# Minibinder variants against 6-carboxy-5,6,7,8-tetrahydropterin synthase

The binder covered a histidine-rich surface of 6-carboxy-5,6,7,8-tetrahydropterin synthase, made of strands, neighbouring loops and the end of a helix. Nothing was measured experimentally: structures and binding outcomes alike were computed.

Target sequence: MFRITKEFHFSASHQLKSLPSDHQCNRLHGHNYIVEVELSGEELNEHGFVRDYHELAPLKRYIDDHFDHRHLNDVLGHDQVTAECLAKHFYDWCKTSLPETSAVRVSETTKTWAEYRP

Starting binder, 94 residues: GRLLRRMERTAERIAERMIGAGPKLTVLEFLGIVILFAAGEENYEDIEEEDPSEESLLEFMIELYKDSDYSEEEAEAAFRSMLPLLKRLVERYR

Modelled complex:
Amino acid sequence: MFRITKEFHFSASHQLKSLPSDHQCNRLHGHNYIVEVELSGEELNEHGFVRDYHELAPLKRYIDDHFDHRHLNDVLGHDQVTAECLAKHFYDWCKTSLPETSAVRVSETTKTWAEYRP
Amino acid sequence: GRLLRRMERTAERIAERMIGAGPKLTVLEFLGIVILFAAGEENYEDIEEEDPSEESLLEFMIELYKDSDYSEEEAEAAFRSMLPLLKRLVERYR
């Protein structure tokens, strides 16, 4: 099995409104997010790729146009805006056009990661 | 300087994309987000105080940018210069 990854970056705010109103994370927070998409395949194409990295350009545009410098609760239209929820959101988005998508990982800091792998 | 210009561009982008349709930001909340987003991919610690002060935000900025190419003097100057800009942006987009 072959695997490739690509990272994408954006800055956004969110608020975890399901937590108690006096909880620190219920307050508005900003993060510099990293999204890592993993594609996997048993076979390579005629050029020796799982998928050409340039074919991930639509995801970059999606992130740049809709997520970067925005408030995630408004972008997503709901308050499920944890790194775990974002990982699943981006996985589902990628899977519709990139069937090789095997996982998405989201970091709110350079040291912590949340992964969605079905 | 260079840092102030970076923070100004960050603030304008936030105003364009967030303030009109997003959460209503206080000036200090806005400043905290600008400080963080302008730092880029560096680690961010949450703004921990329920009511952040100018002093606590300046200390946060200095710590966040300590390993950057920007001197502490440049960071402090950028911090002070951003306040009147952010006040205008908040009023404009309320």

Each variant was made from the template, meaning the best design so far. All mutations were in the binder, and target residues are identified as such.

## The first two helices and their loops

Arg17Asp replaced a first-helix arginine that hydrogen-bonded to the backbone of target Asp64 and Asp68 and lay against His69 and Arg70. It made for a worse predicted binder. The variant could not be placed reliably, but aspartate probably lacked the reach and hydrogen-bond donors this site needed.

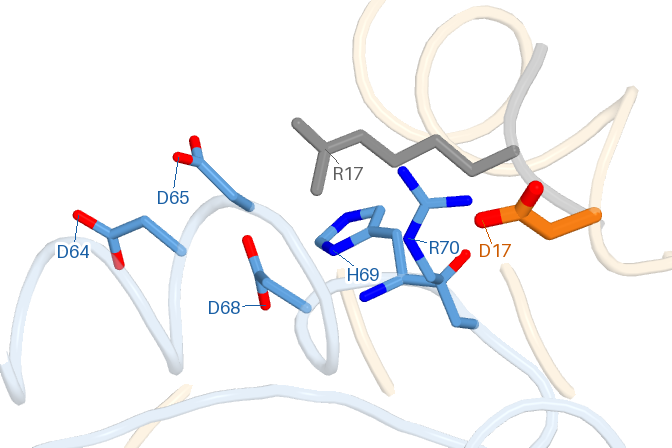
Arg17Asp overlaid on the template's pose near target Asp64, Asp68, His69 and Arg70, with the old side chain gray, the new one orange and target residues blue. Here and below, any dashes link polar atoms that lie close in one sampled model; the text follows the consensus of the predictions, so the two can differ.

Arg13Gly removed a first-helix contact with target His69, while Leu25Lys changed a loop residue that grazed target Leu28. The modelled grip was looser than before. No dependable pose emerged, and the two effects could not be separated.

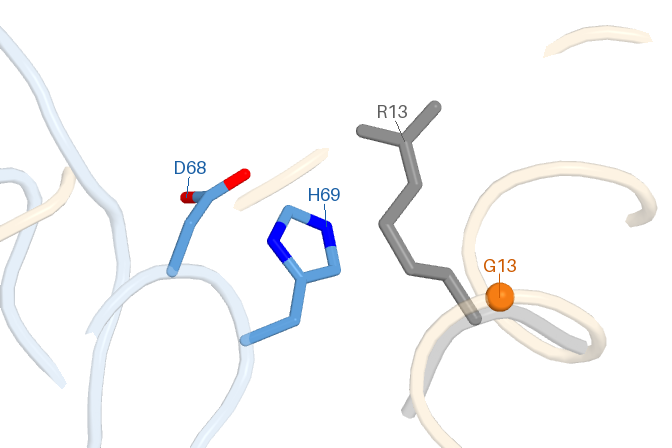
Arg13Gly overlaid on the template's pose beside target Asp68 and His69.

Arg17Gln shortened the backbone-binding arginine, and Gly40Ala added a methyl group in a loop brushing target Asn32. Together they made predicted binding weaker. The binder's placement was uncertain; glutamine may have been too short, though alanine could also have contributed.

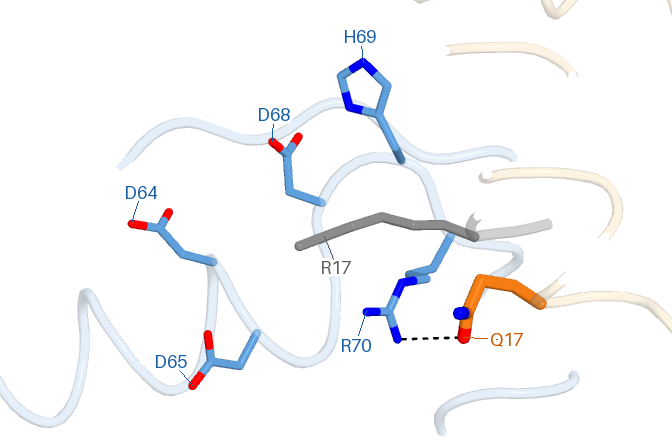
Arg17Gln near target Asp64, Asp68, His69 and Arg70.

Thr10Leu altered a first-helix residue just reaching target His69, and Phe37Tyr a second-helix ring resting on target Ser11, Ala12, Gly30 and His69. Binding was expected to decrease relative to the template. Without a trustworthy pose, the contacts offered no explanation.

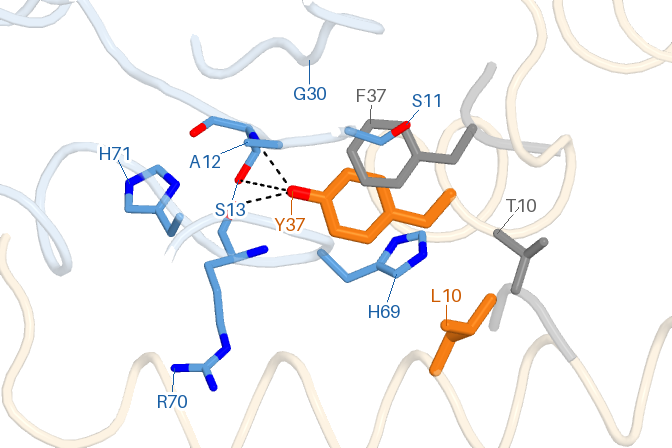
Phe37Tyr and Thr10Leu with target Ser11, Ala12, Gly30 and His69.

Pro23Leu changed a loop residue lying against target Leu28 and His71. It made for a far better predicted binder and became the template. Leucine kept both partners; elsewhere, binder Leu36 gained packing against target Asn32, and binder Glu48 lost its hydrogen bond to target Gln24. The larger hydrophobic side chain, or a backbone freed from proline's ring, probably improved the fit.

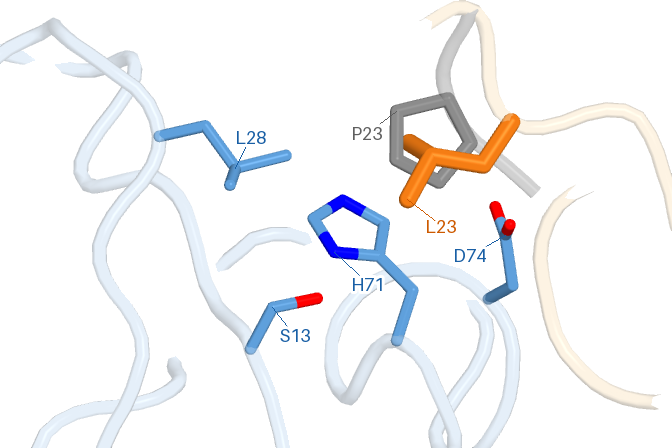
Pro23Leu beside target Leu28 and His71.

Ile14Val trimmed a first-helix residue at the edge of target His69, while Arg17Met removed the arginine's hydrogen-bonding tip. The computed grip loosened. Val14 remained peripheral, and Met17 lay against target Ser13, His69, Arg70 and His71 without the backbone hydrogen bonds. Binder Met18 lost its packing, although contacts formed elsewhere. Added packing apparently could not offset these losses.

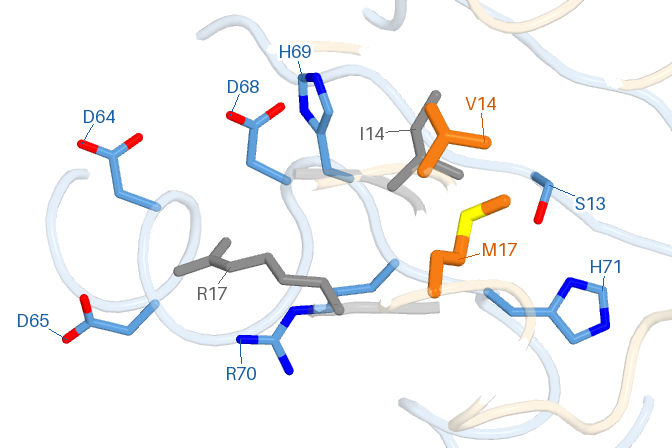
Arg17Met and Ile14Val near target Ser13, His69, Arg70 and His71.

Phe37Tyr, this time alone, added a hydroxyl to the ring covering target Ser11, Ala12 and His69. It made predicted binding much weaker. Tyrosine retained those contacts, reached target Gly30 and hydrogen-bonded to the backbone of target Ala12 and Ser13. These gains did not explain the result; burying the hydroxyl may have cost more than its bonds repaid.

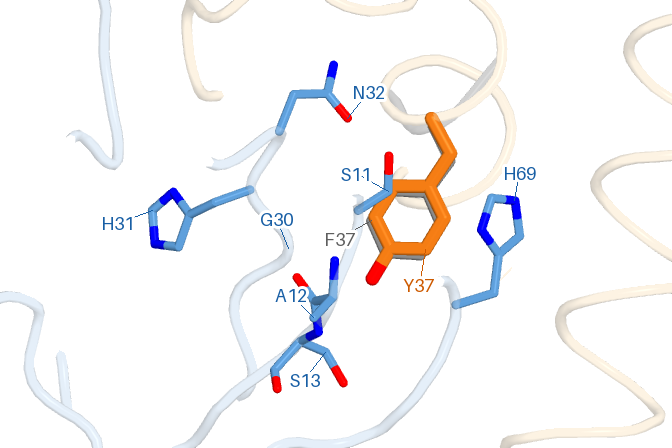
Phe37Tyr among target Ser11, Ala12, Ser13, Gly30 and His69.

Leu23Pro restored proline beside target Leu28 and His71, and Leu85Phe changed a fourth-helix residue with no lasting target contact. Binding was expected to fall sharply. Pro23 held only target Leu28, and Phe85 stayed off the interface. Given the earlier single mutation at position 23, proline was the likelier cause.

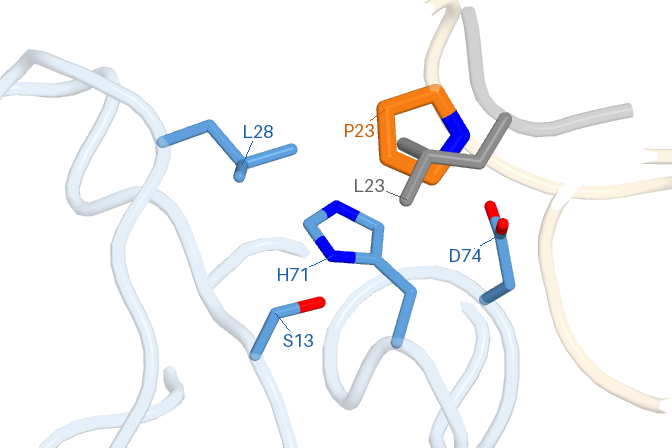
Leu23Pro beside target Leu28 and His71.

## The second helix and the long loop

Ile33Leu reshaped a second-helix contact with target Leu28, and Pro52Tyr replaced a loop residue skimming target Arg27. The pair made for a better predicted binder and was carried forward. Leu33 additionally reached target Ser13, while Tyr52 lay against target Arg27 and hydrogen-bonded to the Leu28 backbone. Binder Arg17 also gained hydrogen bonds with target Asp65 and Arg70. Either mutation could have helped by covering more surface.

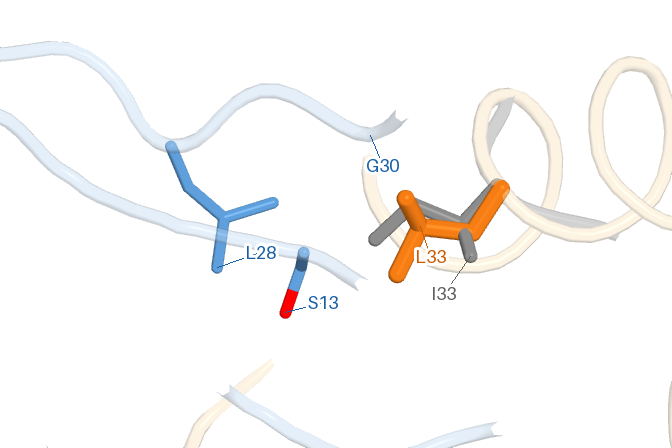
Ile33Leu with target Ser13, Leu28 and Gly30.

Asn43Gly removed a loop side chain that made no persistent target contact. The modelled grip was about as tight as before, and the template was kept. Gly43 also stayed clear, while neighbouring residues lost contacts with target His9, Asn32 and Thr109, suggesting that those contributed little.

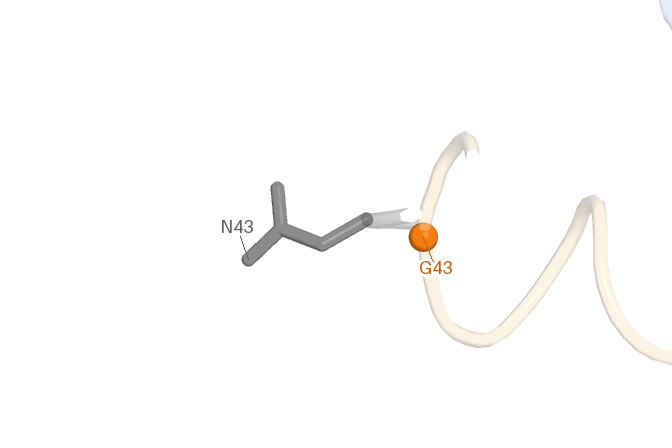
Asn43Gly, with no target residue close enough to draw.

Met18Gly removed first-helix packing against target His69 and Arg70, and Phe37Leu replaced the ring over target Ser11, Ala12 and His69. They made predicted binding weaker. Gly18 scarcely reached target His69, Leu37 touched only target Ser11 and Gly30, and binder Arg17 lost its added hydrogen bonds. Both smaller residues probably left the His69 patch less well covered.

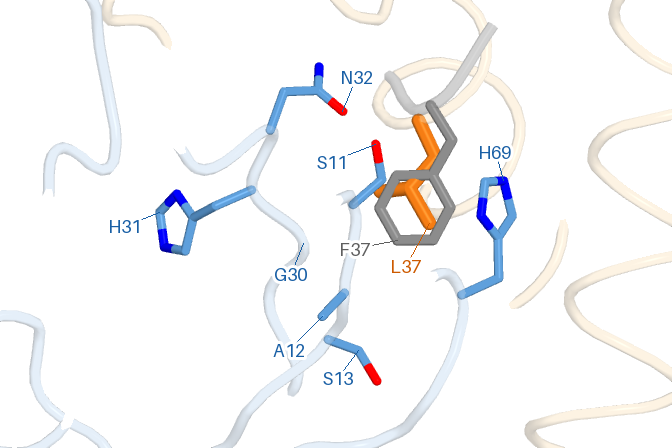
Phe37Leu near target Ser11, Ala12, Gly30 and His69.

Gly32Tyr put a ring at a second-helix position without steady contacts, and Glu49Pro replaced a loop residue brushing target Arg27 and His29. Binding was expected to increase, and this variant became the template. Tyr32 covered target His29 and Gly30, hydrogen-bonding to the latter's backbone. Target Arg27 gained hydrogen bonds with binder Tyr52 and the Pro49 backbone, plus a salt bridge with binder Glu48, although binder Leu23 and Leu36 lost some packing. The benefit may have come from the new ring, a stiffer loop, or both.

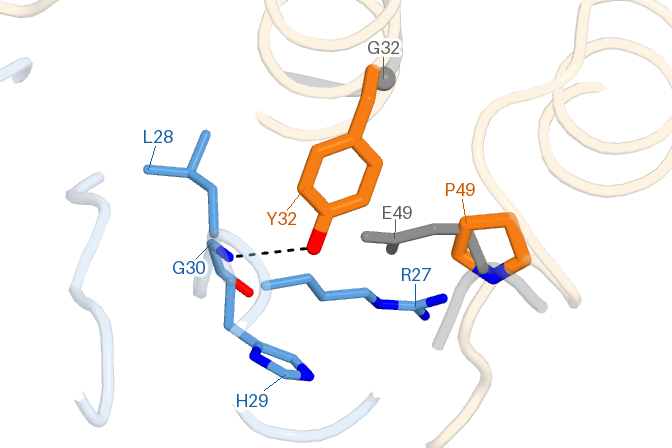
Gly32Tyr and Glu49Pro along target Arg27, Leu28, His29 and Gly30.

Glu29Gln neutralized a second-helix residue in slight contact with target Leu28. It made for an essentially unchanged predicted binder and was not retained. Gln29 settled against that leucine, apparently adding little.

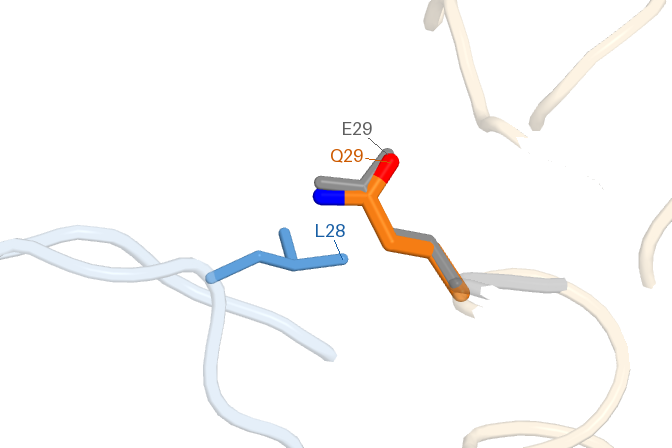
Glu29Gln beside target Leu28.

Pro49Ile replaced the proline whose backbone hydrogen-bonded to target Arg27. The computed grip was neither appreciably tighter nor looser, so proline stayed. Ile49 preserved that bond, while binder Glu48 and Glu50 lost polar contacts. Neither those contacts nor proline's rigidity seemed essential.

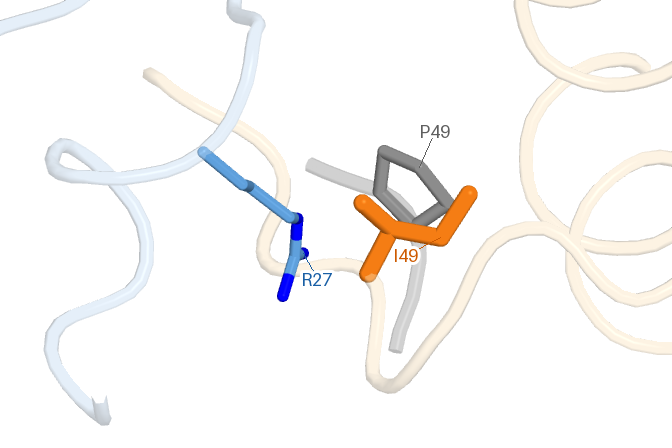
Pro49Ile beside target Arg27.

## Around target His69 and the adjacent strands

Arg17Asp reversed the charge of the residue bonded to the backbone of target Asp64, Asp65 and Asp68, while Phe37Thr removed the ring against target Ser11, Ala12 and His69. Together they made predicted binding far weaker. Asp17 formed a salt bridge with target Arg70 but lost those backbone bonds, and Thr37 lost target Ala12. Charge pairing apparently could not compensate for the combined losses.

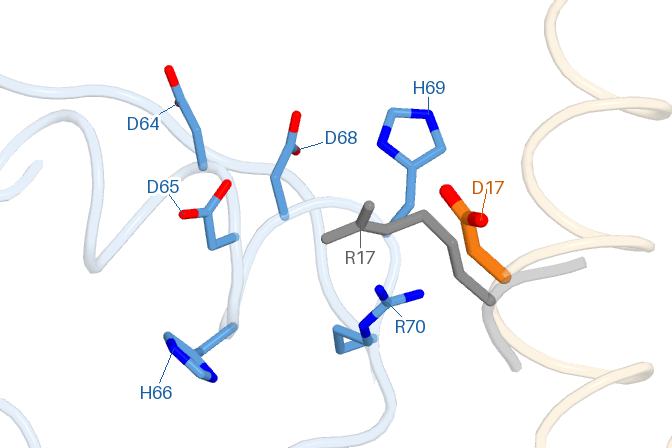
Arg17Asp near target Asp64, Asp65, Asp68 and Arg70.

Met18Gln and Leu36Asn introduced amides where methionine had rested on target His69 and Arg70, and second-helix leucine on target Gly30. Binding was expected to stay roughly level, and the template stood. Gln18 kept the packing and hydrogen-bonded to target Ser13 and the His69 and Arg70 backbone; Asn36 bonded to target Asn32 and the Gly30 backbone. The cost of dehydrating the amides, along with contacts lost by binder Arg17 and Glu48, may have cancelled these gains.

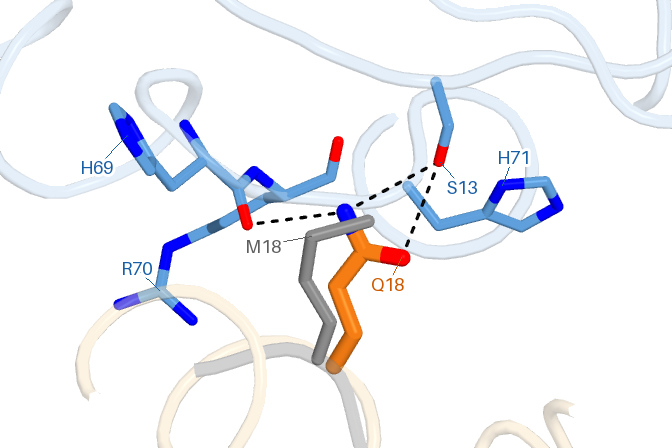
Met18Gln with target Ser13, His69, Arg70 and His71.

## The whole interface

The best design carried Pro23Leu, Gly32Tyr, Ile33Leu, Glu49Pro and Pro52Tyr. Its interface was confidently modelled, and its predicted binding was far better than the starting design's.

Final sequence: GRLLRRMERTAERIAERMIGAGLKLTVLEFLYLVILFAAGEENYEDIEPEDYSEESLLEFMIELYKDSDYSEEEAEAAFRSMLPLLKRLVERYR

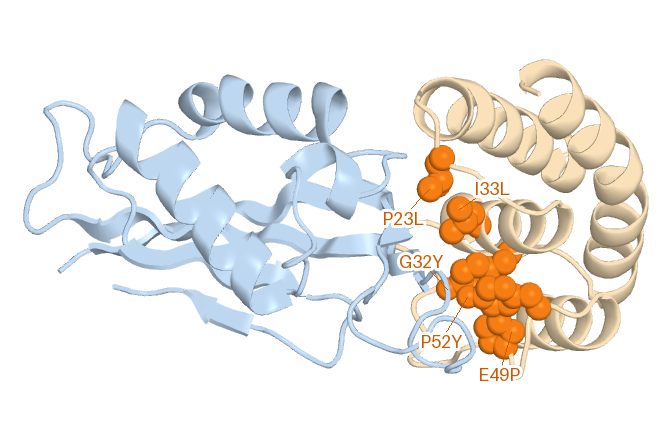
The final complex, with the target pale blue, the binder pale orange and side chains differing from the start as orange spheres.

The predictions favored arginine at binder position 17 to reach the target backbone around Asp64 and Asp68, despite the like charge of nearby Arg70. They favored phenylalanine at 37 over target Ser11, Ala12 and His69, and leucine at 23 against target His71. Tyrosines at 32 and 52 combined packing with hydrogen bonds along target Arg27 to Gly30, and leucine at 33 spanned target Ser13 and Leu28, though each was tested only within a pair. Positions 29, 43 and 49 tolerated the changes tried, and 18 and 36 jointly accepted amides.

The predictions argued against proline at 23, tyrosine at 37 and aspartate at 17. Every other variant that replaced Arg17 or Phe37, or put glycine at 13 or 18, also fared worse, though alongside a second mutation. New hydrogen bonds or salt bridges did not rescue predicted binding once Arg17 or Phe37 was lost.